The target is a monooxygenase from Actinomycetes: MLGLTVRWSLADAADGVEDRLATYVAETSHARFTGMAGLRFKIWRMVRGEWFEGCYVFATDEARAEFERTFTEGADTSPGSQIIGSSPILIEACDIVAVAEGWDGFAATPRC

The starting binder is a nanobody, numbered sequentially along its chain: EVQLVESGGGLVQAGGSLRLSCVASGITFDNYDMAWYRQPPGNERDWVATILGGETFYADSVKGRFTVSRDNAKNTLYLQMNSLEPEDTATYYCWDWWYFIWGQGTLVTVSS

A model of the two together, with the target as the first chain:
Amino acid sequence: MLGLTVRWSLADAADGVEDRLATYVAETSHARFTGMAGLRFKIWRMVRGEWFEGCYVFATDEARAEFERTFTEGADTSPGSQIIGSSPILIEACDIVAVAEGWDGFAATPRC
Amino acid sequence: EVQLVESGGGLVQAGGSLRLSCVASGITFDNYDMAWYRQPPGNERDWVATILGGETFYADSVKGRFTVSRDNAKNTLYLQMNSLEPEDTATYYCWDWWYFIWGQGTLVTVSS
Repeated sequence: MLGLTVRWSLADAADGVEDRLATYVAETSHARFTGMAGLRFKIWRMVRGEWFEGCYVFATDEARAEFERTFTEGADTSPGSQIIGSSPILIEACDIVAVAEGWDGFAATPRC
Repeated sequence: EVQLVESGGGLVQAGGSLRLSCVASGITFDNYDMAWYRQPPGNERDWVATILGGETFYADSVKGRFTVSRDNAKNTLYLQMNSLEPEDTATYYCWDWWYFIWGQGTLVTVSS
């Protein structure tokens, strides 16, 4: 299994949590995962007021399993949990059936 | 070879103060998320404090008495502990959420 999903509920989080999460991702988390060995890519996803999610695609099952084990051990106090004020409601390994890249994704997309 | 090394522990009387240090090596500090944990004798590790992109978070038992801070130029995380109580007796560990590593710990003993 090359995929991992980590989801938090935002239903009971403090006002402004969504902007704090976006800022944390832009200033810290994006750089942390950029170039990470064993990771193919990560997407941060959100529905405001409802949930925040990290979706990972690893290069190997061993990389996914090691990350999942270590993350799960500290999940209650992870950066996401600290910002949101609660633990993840889901930590789930999954298969990556396919990844498709559309025409707009075939060129390098600058990130800052 | 990322390493975390704690120091500054010792014996102190109740009501006293200590400042712990955690020096990171093998990594450049770039707003990495770090935390302090403690393990009381015969108990599991408990979360104490987190520093995360310039924000700080504290366990209820230490709020108002402990202050976490960071000096990125020195790759050092600090924990200022004031108004120490016998219940604060523990081995204190620093933790890094990027590499999922612990330091070796520094013992704090608070006598009544």

Nothing here is measured in a lab: every structure and every effect is a computational prediction.

## Design 1: Thr50 and Phe100

The binder's edits are threonine 50 to alanine and phenylalanine 100 to tyrosine. Thr50, in CDR2, grazes target Gln82, while Phe100, in CDR3, rests against target Phe67, Thr70 and Phe71. Given both edits, the binder is predicted to bind worse. No reliable pose emerges to explain why, and the starting sequence remains the baseline.

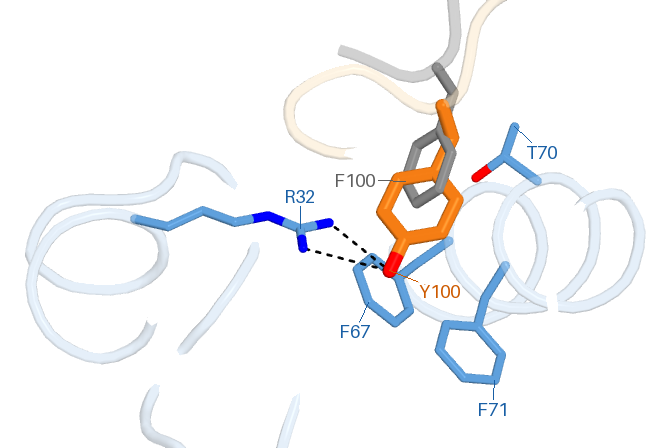
Phenylalanine 100 (gray) to tyrosine (orange), with target Arg32, Phe67, Thr70 and Phe71 (blue). Here and below, any dashes link polar atoms that lie close in one sampled model; the discussion ignores those that don't recur across predictions.

## Design 2: Phe57

Phenylalanine 57 to aspartate replaces a CDR2 ring lying against target Gln82. Engineered into the baseline, the edit loosens predicted binding and is dropped. The pose is uncertain, but a short, charged side chain probably cannot replace the ring's packing.

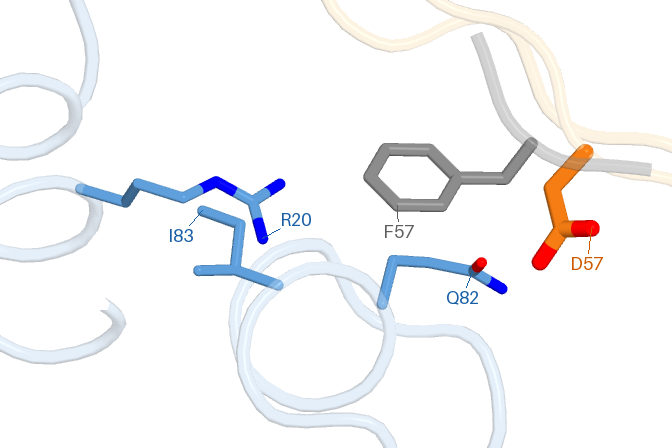
Phenylalanine 57 to aspartate, with target Arg20, Gln82 and Ile83.

## Design 3: Leu52

Leucine 52 to alanine trims a CDR2 side chain touching target Pro79 and Ile83. For predicted binding, the edit is highly beneficial, and it enters the baseline.

Ala52 still meets Pro79. Binder Phe57, Trp95 and Trp98 gain contact with target Ile83, Thr70 and Ala31, respectively, although binder Trp97 leaves target Thr77. The leucine may have been keeping the surfaces from settling together.

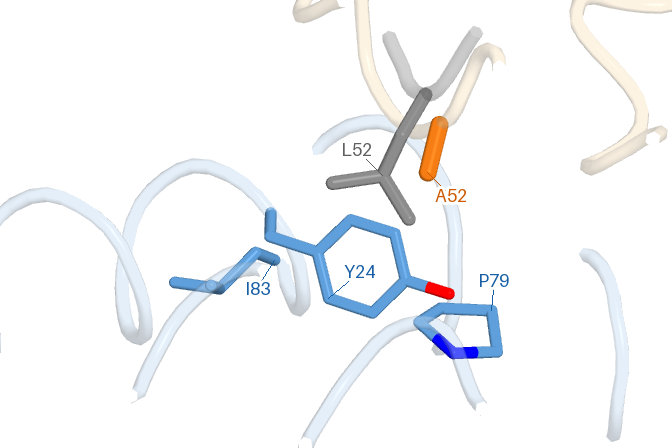
Leucine 52 to alanine, with target Tyr24, Pro79 and Ile83.

## Design 4: Gly53 and Phe57

Glycine 53 to leucine and phenylalanine 57 to tryptophan both add bulk to CDR2. Gly53 brushes target Tyr24 and Thr28, and Phe57 covers target Gln82 and Ile83. What the pair does to predicted binding is reduce it sharply, so the baseline stands. With no dependable pose, crowding is only a guess.

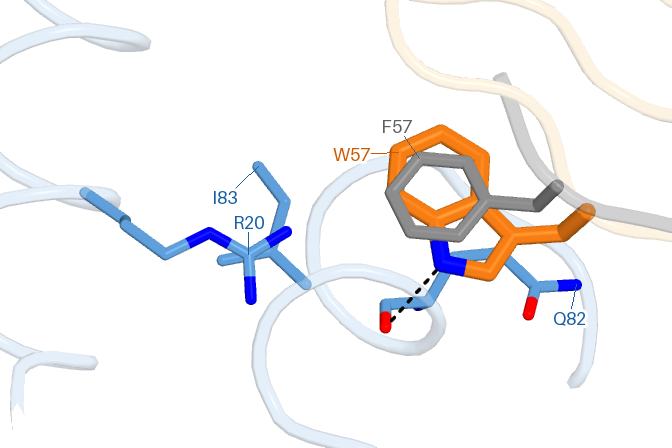
Phenylalanine 57 to tryptophan, with target Arg20, Gln82 and Ile83.

## Design 5: Asp33, Gly53 and Phe100

This design combines aspartate 33 to phenylalanine, glycine 53 to histidine and phenylalanine 100 to histidine. Asp33, in CDR1, hydrogen-bonds to target Tyr24 and touches Pro79. Gly53 lies by target Tyr24, and Phe100 meets target Phe67 and Thr70.

Introduced together, the edits are a major setback for predicted binding and are discarded. The binder cannot be placed reliably. Losing the hydrogen bond may matter, but no edit can be singled out.

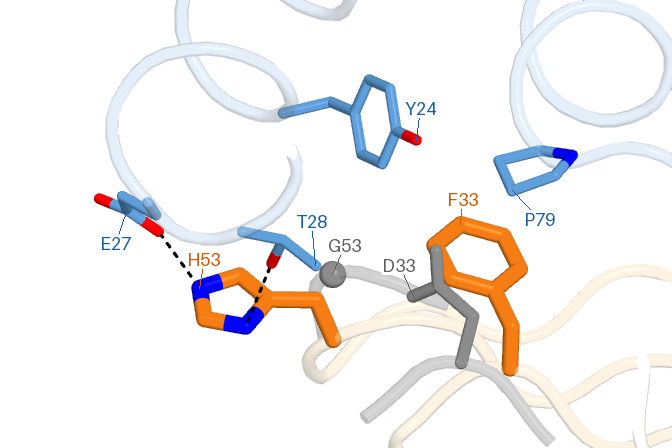
Aspartate 33 to phenylalanine and glycine 53 to histidine, with target Tyr24, Glu27, Thr28 and Pro79.

## Design 6: Phe57

Phenylalanine 57 to leucine swaps the ring on target Gln82 and Ile83 for a branched hydrophobic group. With this edit, the binder is expected to bind far worse, so Phe57 stays. The pose is unresolved, but hydrophobicity alone seems insufficient here.

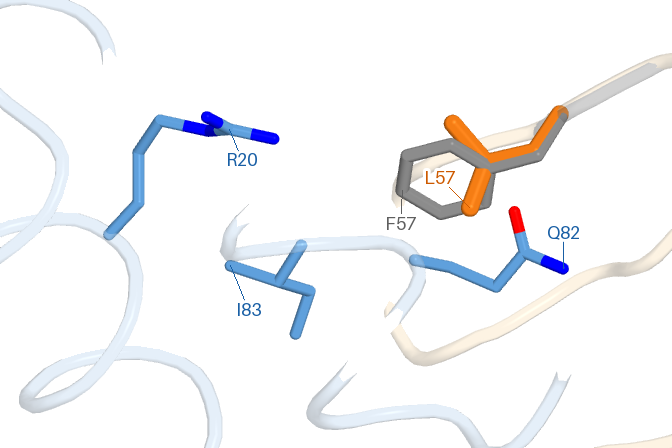
Phenylalanine 57 to leucine, laid onto the baseline's pose, with target Arg20, Gln82 and Ile83.

## Design 7: Phe100

Phenylalanine 100 to tyrosine, now alone, adds a hydroxyl to the ring touching target Phe67 and Thr70. Built into the baseline, it weakens modelled binding and is not kept. Tyr100 meets target Arg32, Thr70 and Phe71 but misses Phe67, and binder Trp95 loses target Thr70. The hydroxyl may push the ring out of its seat.

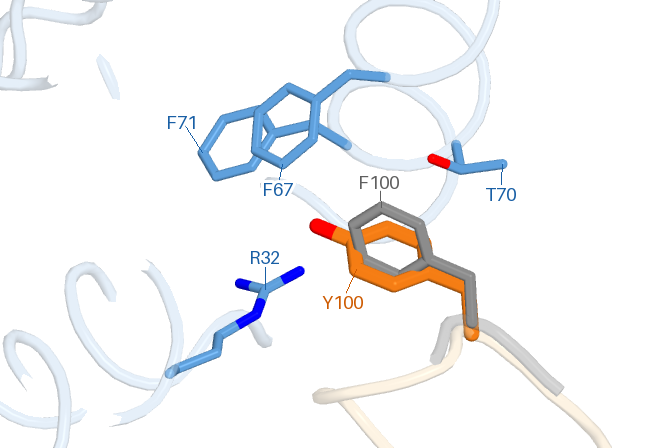
Phenylalanine 100 to tyrosine, with target Arg32, Phe67, Thr70 and Phe71.

## Design 8: Gly53, Phe57 and Phe100

The edits are glycine 53 to proline, phenylalanine 57 to threonine and phenylalanine 100 to glutamine. The glycine skims target Tyr24 and Thr28, and the rings cover target Gln82, Ile83, Phe67 and Thr70. For predicted binding, the set is severely detrimental and is rejected. No trustworthy pose results, though removing two rings plausibly costs much packing.

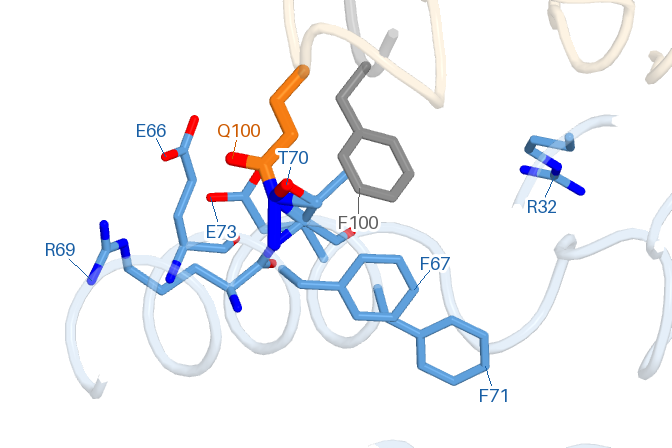
Phenylalanine 100 to glutamine, with target residues including Phe67, Thr70 and Phe71.

## Design 9: Phe29 and Asn31

CDR1 receives phenylalanine 29 to serine and asparagine 31 to arginine. Phe29 has no lasting target contact, and Asn31 only grazes target Thr28. The pair's effect on predicted binding is to improve it, and both join the baseline. Arg31 forms a salt bridge with target Glu27, while Ser29 finds no regular partner. The charge pairing is a plausible cause, though neither edit is tested alone.

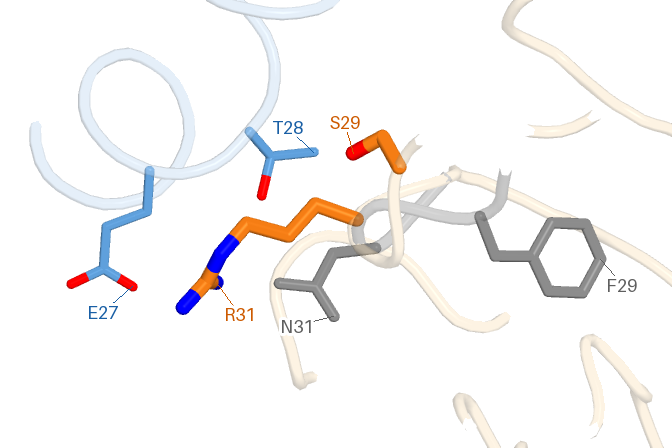
Asparagine 31 to arginine and phenylalanine 29 to serine, with target Glu27 and Thr28.

## Design 10: Thr50

Threonine 50 to leucine enlarges a residue that scarcely reaches target Thr77 and Gln82. Introduced into this binder, it is a predicted improvement and is carried forward. Leu50 sits against target Pro79 and Gln82, probably filling space that threonine leaves open beside the nonpolar proline ring.

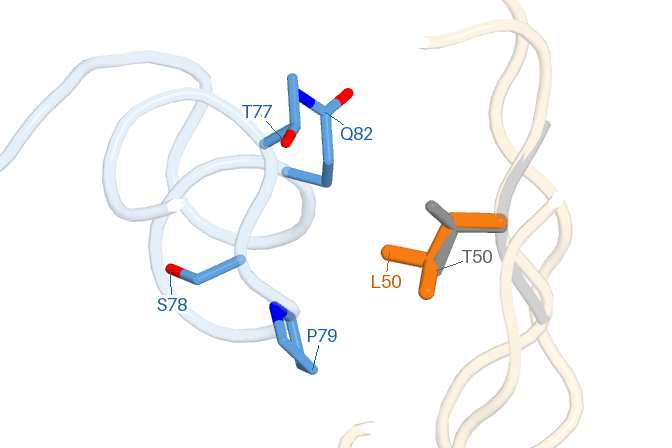
Threonine 50 to leucine, with target Thr77, Ser78, Pro79 and Gln82.

## Design 11: Tyr32, Trp98 and Phe100

The edits are tyrosine 32 to phenylalanine in CDR1, with tryptophan 98 to threonine and phenylalanine 100 to histidine in CDR3. Binder Tyr32 has no consistent contact, Trp98 leans on target Ala31 and Arg32, and Phe100 on target Arg32, Phe67 and Thr70. Given all three, the binder is predicted to bind better, making this the baseline.

Thr98 hydrogen-bonds to target Arg32 and touches Phe33. His100 lies against target Phe67 and Phe71 and hydrogen-bonds to Thr70. Binder Phe32 makes only glancing contact, while binder Arg31 and Asp33 also engage target Arg32. Adding hydrogen bonds while retaining packing may explain the gain, which belongs to the whole set.

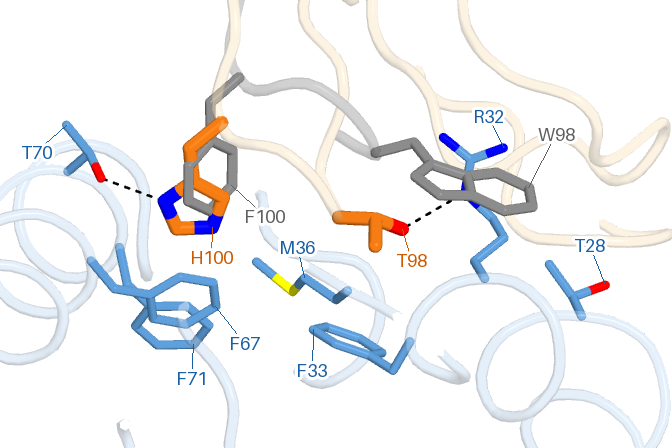
Phenylalanine 100 to histidine and tryptophan 98 to threonine, with target residues including Arg32, Phe33, Phe67 and Thr70.

## Design 12: Gly53, Thr98 and His100

Glycine 53 to glutamine adds a side chain near target Tyr24 and Thr28. Threonine 98 to glycine and histidine 100 to alanine remove the groups bonded to target Arg32 and Thr70. Engineered into the baseline, the edits greatly loosen predicted binding and are dropped. Lost hydrogen bonds and packing may be responsible, but there is no firm pose to check.

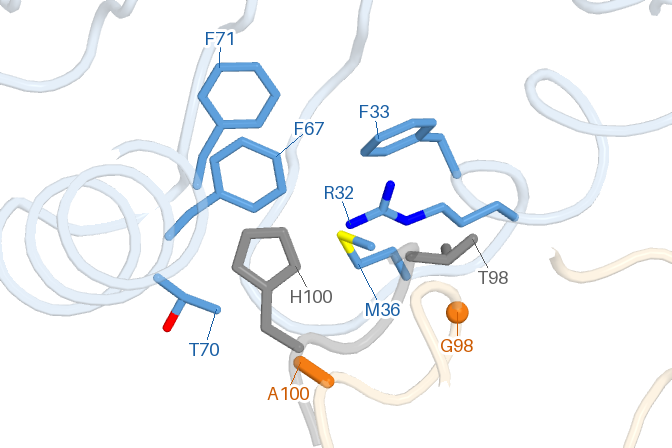
Histidine 100 to alanine and threonine 98 to glycine, with target residues including Arg32, Phe33 and Thr70.

## Design 13: Thr98

Threonine 98 to tyrosine replaces a residue that hydrogen-bonds to target Arg32 and touches Phe33. For computed binding, the edit is strongly detrimental, so Thr98 stays. Tyr98 bonds to the backbone of target Arg32 and reaches Met36, while binder Asp33 shifts from target Arg32 to Pro79. The fit around the arginine may suffer, but the contacts hardly explain so large a loss.

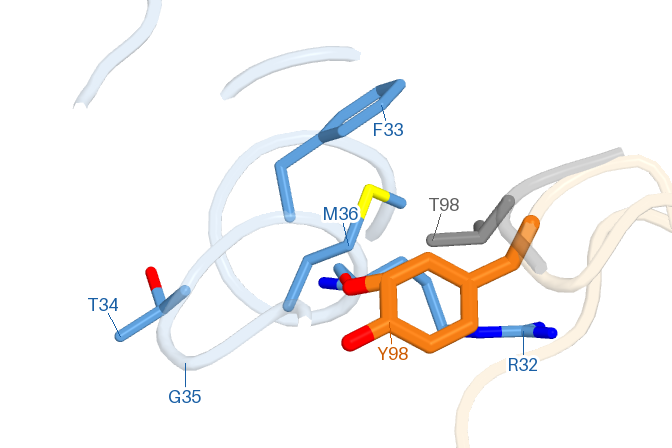
Threonine 98 to tyrosine, with target Arg32 through Met36.

## Design 14: Asp96

Aspartate 96 to valine alters the CDR3 residue that forms a salt bridge with target Arg32. What this does to predicted binding is reduce it steeply, and the baseline holds. Val96 has no stable contact, and binder Arg31 and Asp33 also lose contacts with that arginine. The salt bridge probably holds it in position for its other partners.

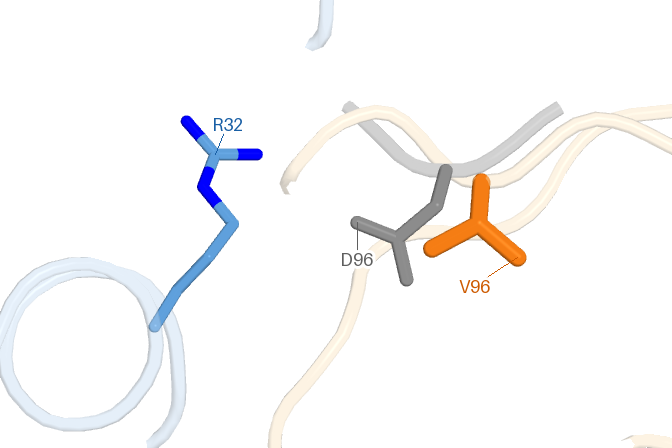
Aspartate 96 to valine, with target Arg32.

## Design 15: Ser29

Serine 29 to threonine adds a methyl group to a residue now just brushing target Arg32. In this binder, it is an essentially neutral change for predicted binding, and Ser29 remains. Thr29 touches the arginine just as lightly, suggesting a peripheral position.

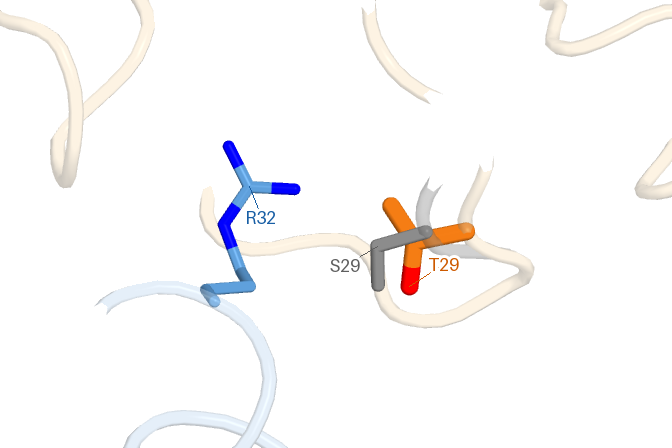
Serine 29 to threonine, with target Arg32.

## Design 16: Thr98 and His100

Threonine 98 to phenylalanine and histidine 100 to phenylalanine replace hydrogen-bond partners of target Arg32 and Thr70. So edited, the binder is expected to bind worse, and neither edit is kept. Both rings pack against the target, and Phe98 has a backbone hydrogen bond with target Arg32, but neither side chain can form one. Packing alone apparently does not compensate.

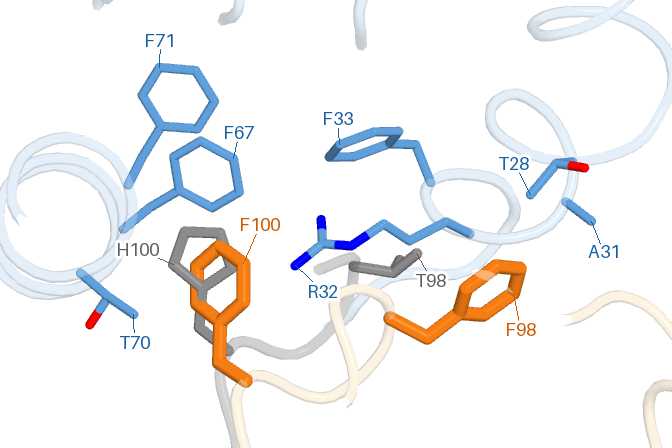
Histidine 100 and threonine 98 each to phenylalanine, with target residues including Ala31, Arg32, Phe67 and Thr70.

## Design 17: Trp97

Tryptophan 97 to phenylalanine shrinks a CDR3 ring system spanning target Phe71, Gly74, Ser78 and Pro79. Placed in the baseline, the edit loosens predicted binding and is set aside. Phe97 keeps most of these contacts and adds target Thr77 but loses Phe71, so tryptophan's longer reach seems to matter.

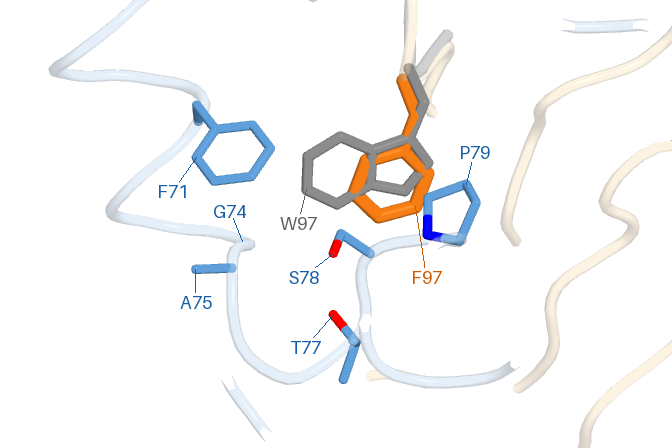
Tryptophan 97 to phenylalanine, with target residues including Phe71, Gly74, Thr77 and Pro79.

## What the predictions favor

The best is design 11, which also carries the edits of designs 3, 9 and 10 and is predicted to bind far better than the start: EVQLVESGGGLVQAGGSLRLSCVASGITSDRFDMAWYRQPPGNERDWVALIAGGETFYADSVKGRFTVSRDNAKNTLYLQMNSLEPEDTATYYCWDWTYHIWGQGTLVTVSS

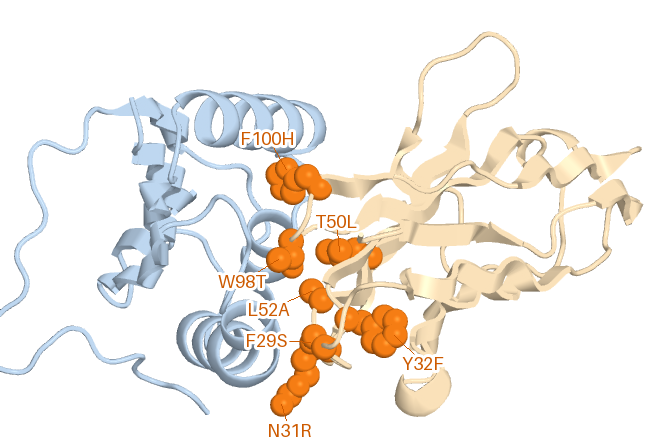
The final complex, with the target pale blue, the binder pale orange and side chains that differ from the start as orange spheres.

Around target Arg32, the predictions favor polar binder residues: an acidic Asp96, a small hydrogen-bonding Thr98, Asp33, which also bonds to target Tyr24, and Arg31, which in the final model bonds to the backbone of target Glu27. Near target Phe71, they favor a broad Trp97 and, as part of a combined edit, a His100 that both packs and bonds to target Thr70.

In CDR2, they favor a small Ala52, with Leu50 and an aromatic Phe57 covering target Pro79, Gln82 and Ile83. Binder Tyr37 and Trp47 against target Thr77, and binder Glu55 paired with target Arg20, also form part of the interface but are untested.

The predictions argue against replacing Phe57, removing the charge of Asp96, shrinking Trp97 or placing tyrosine at binder position 98 or 100. Every design that replaces Gly53 is also predicted to bind far worse, though always alongside other edits, so keeping it is a precaution.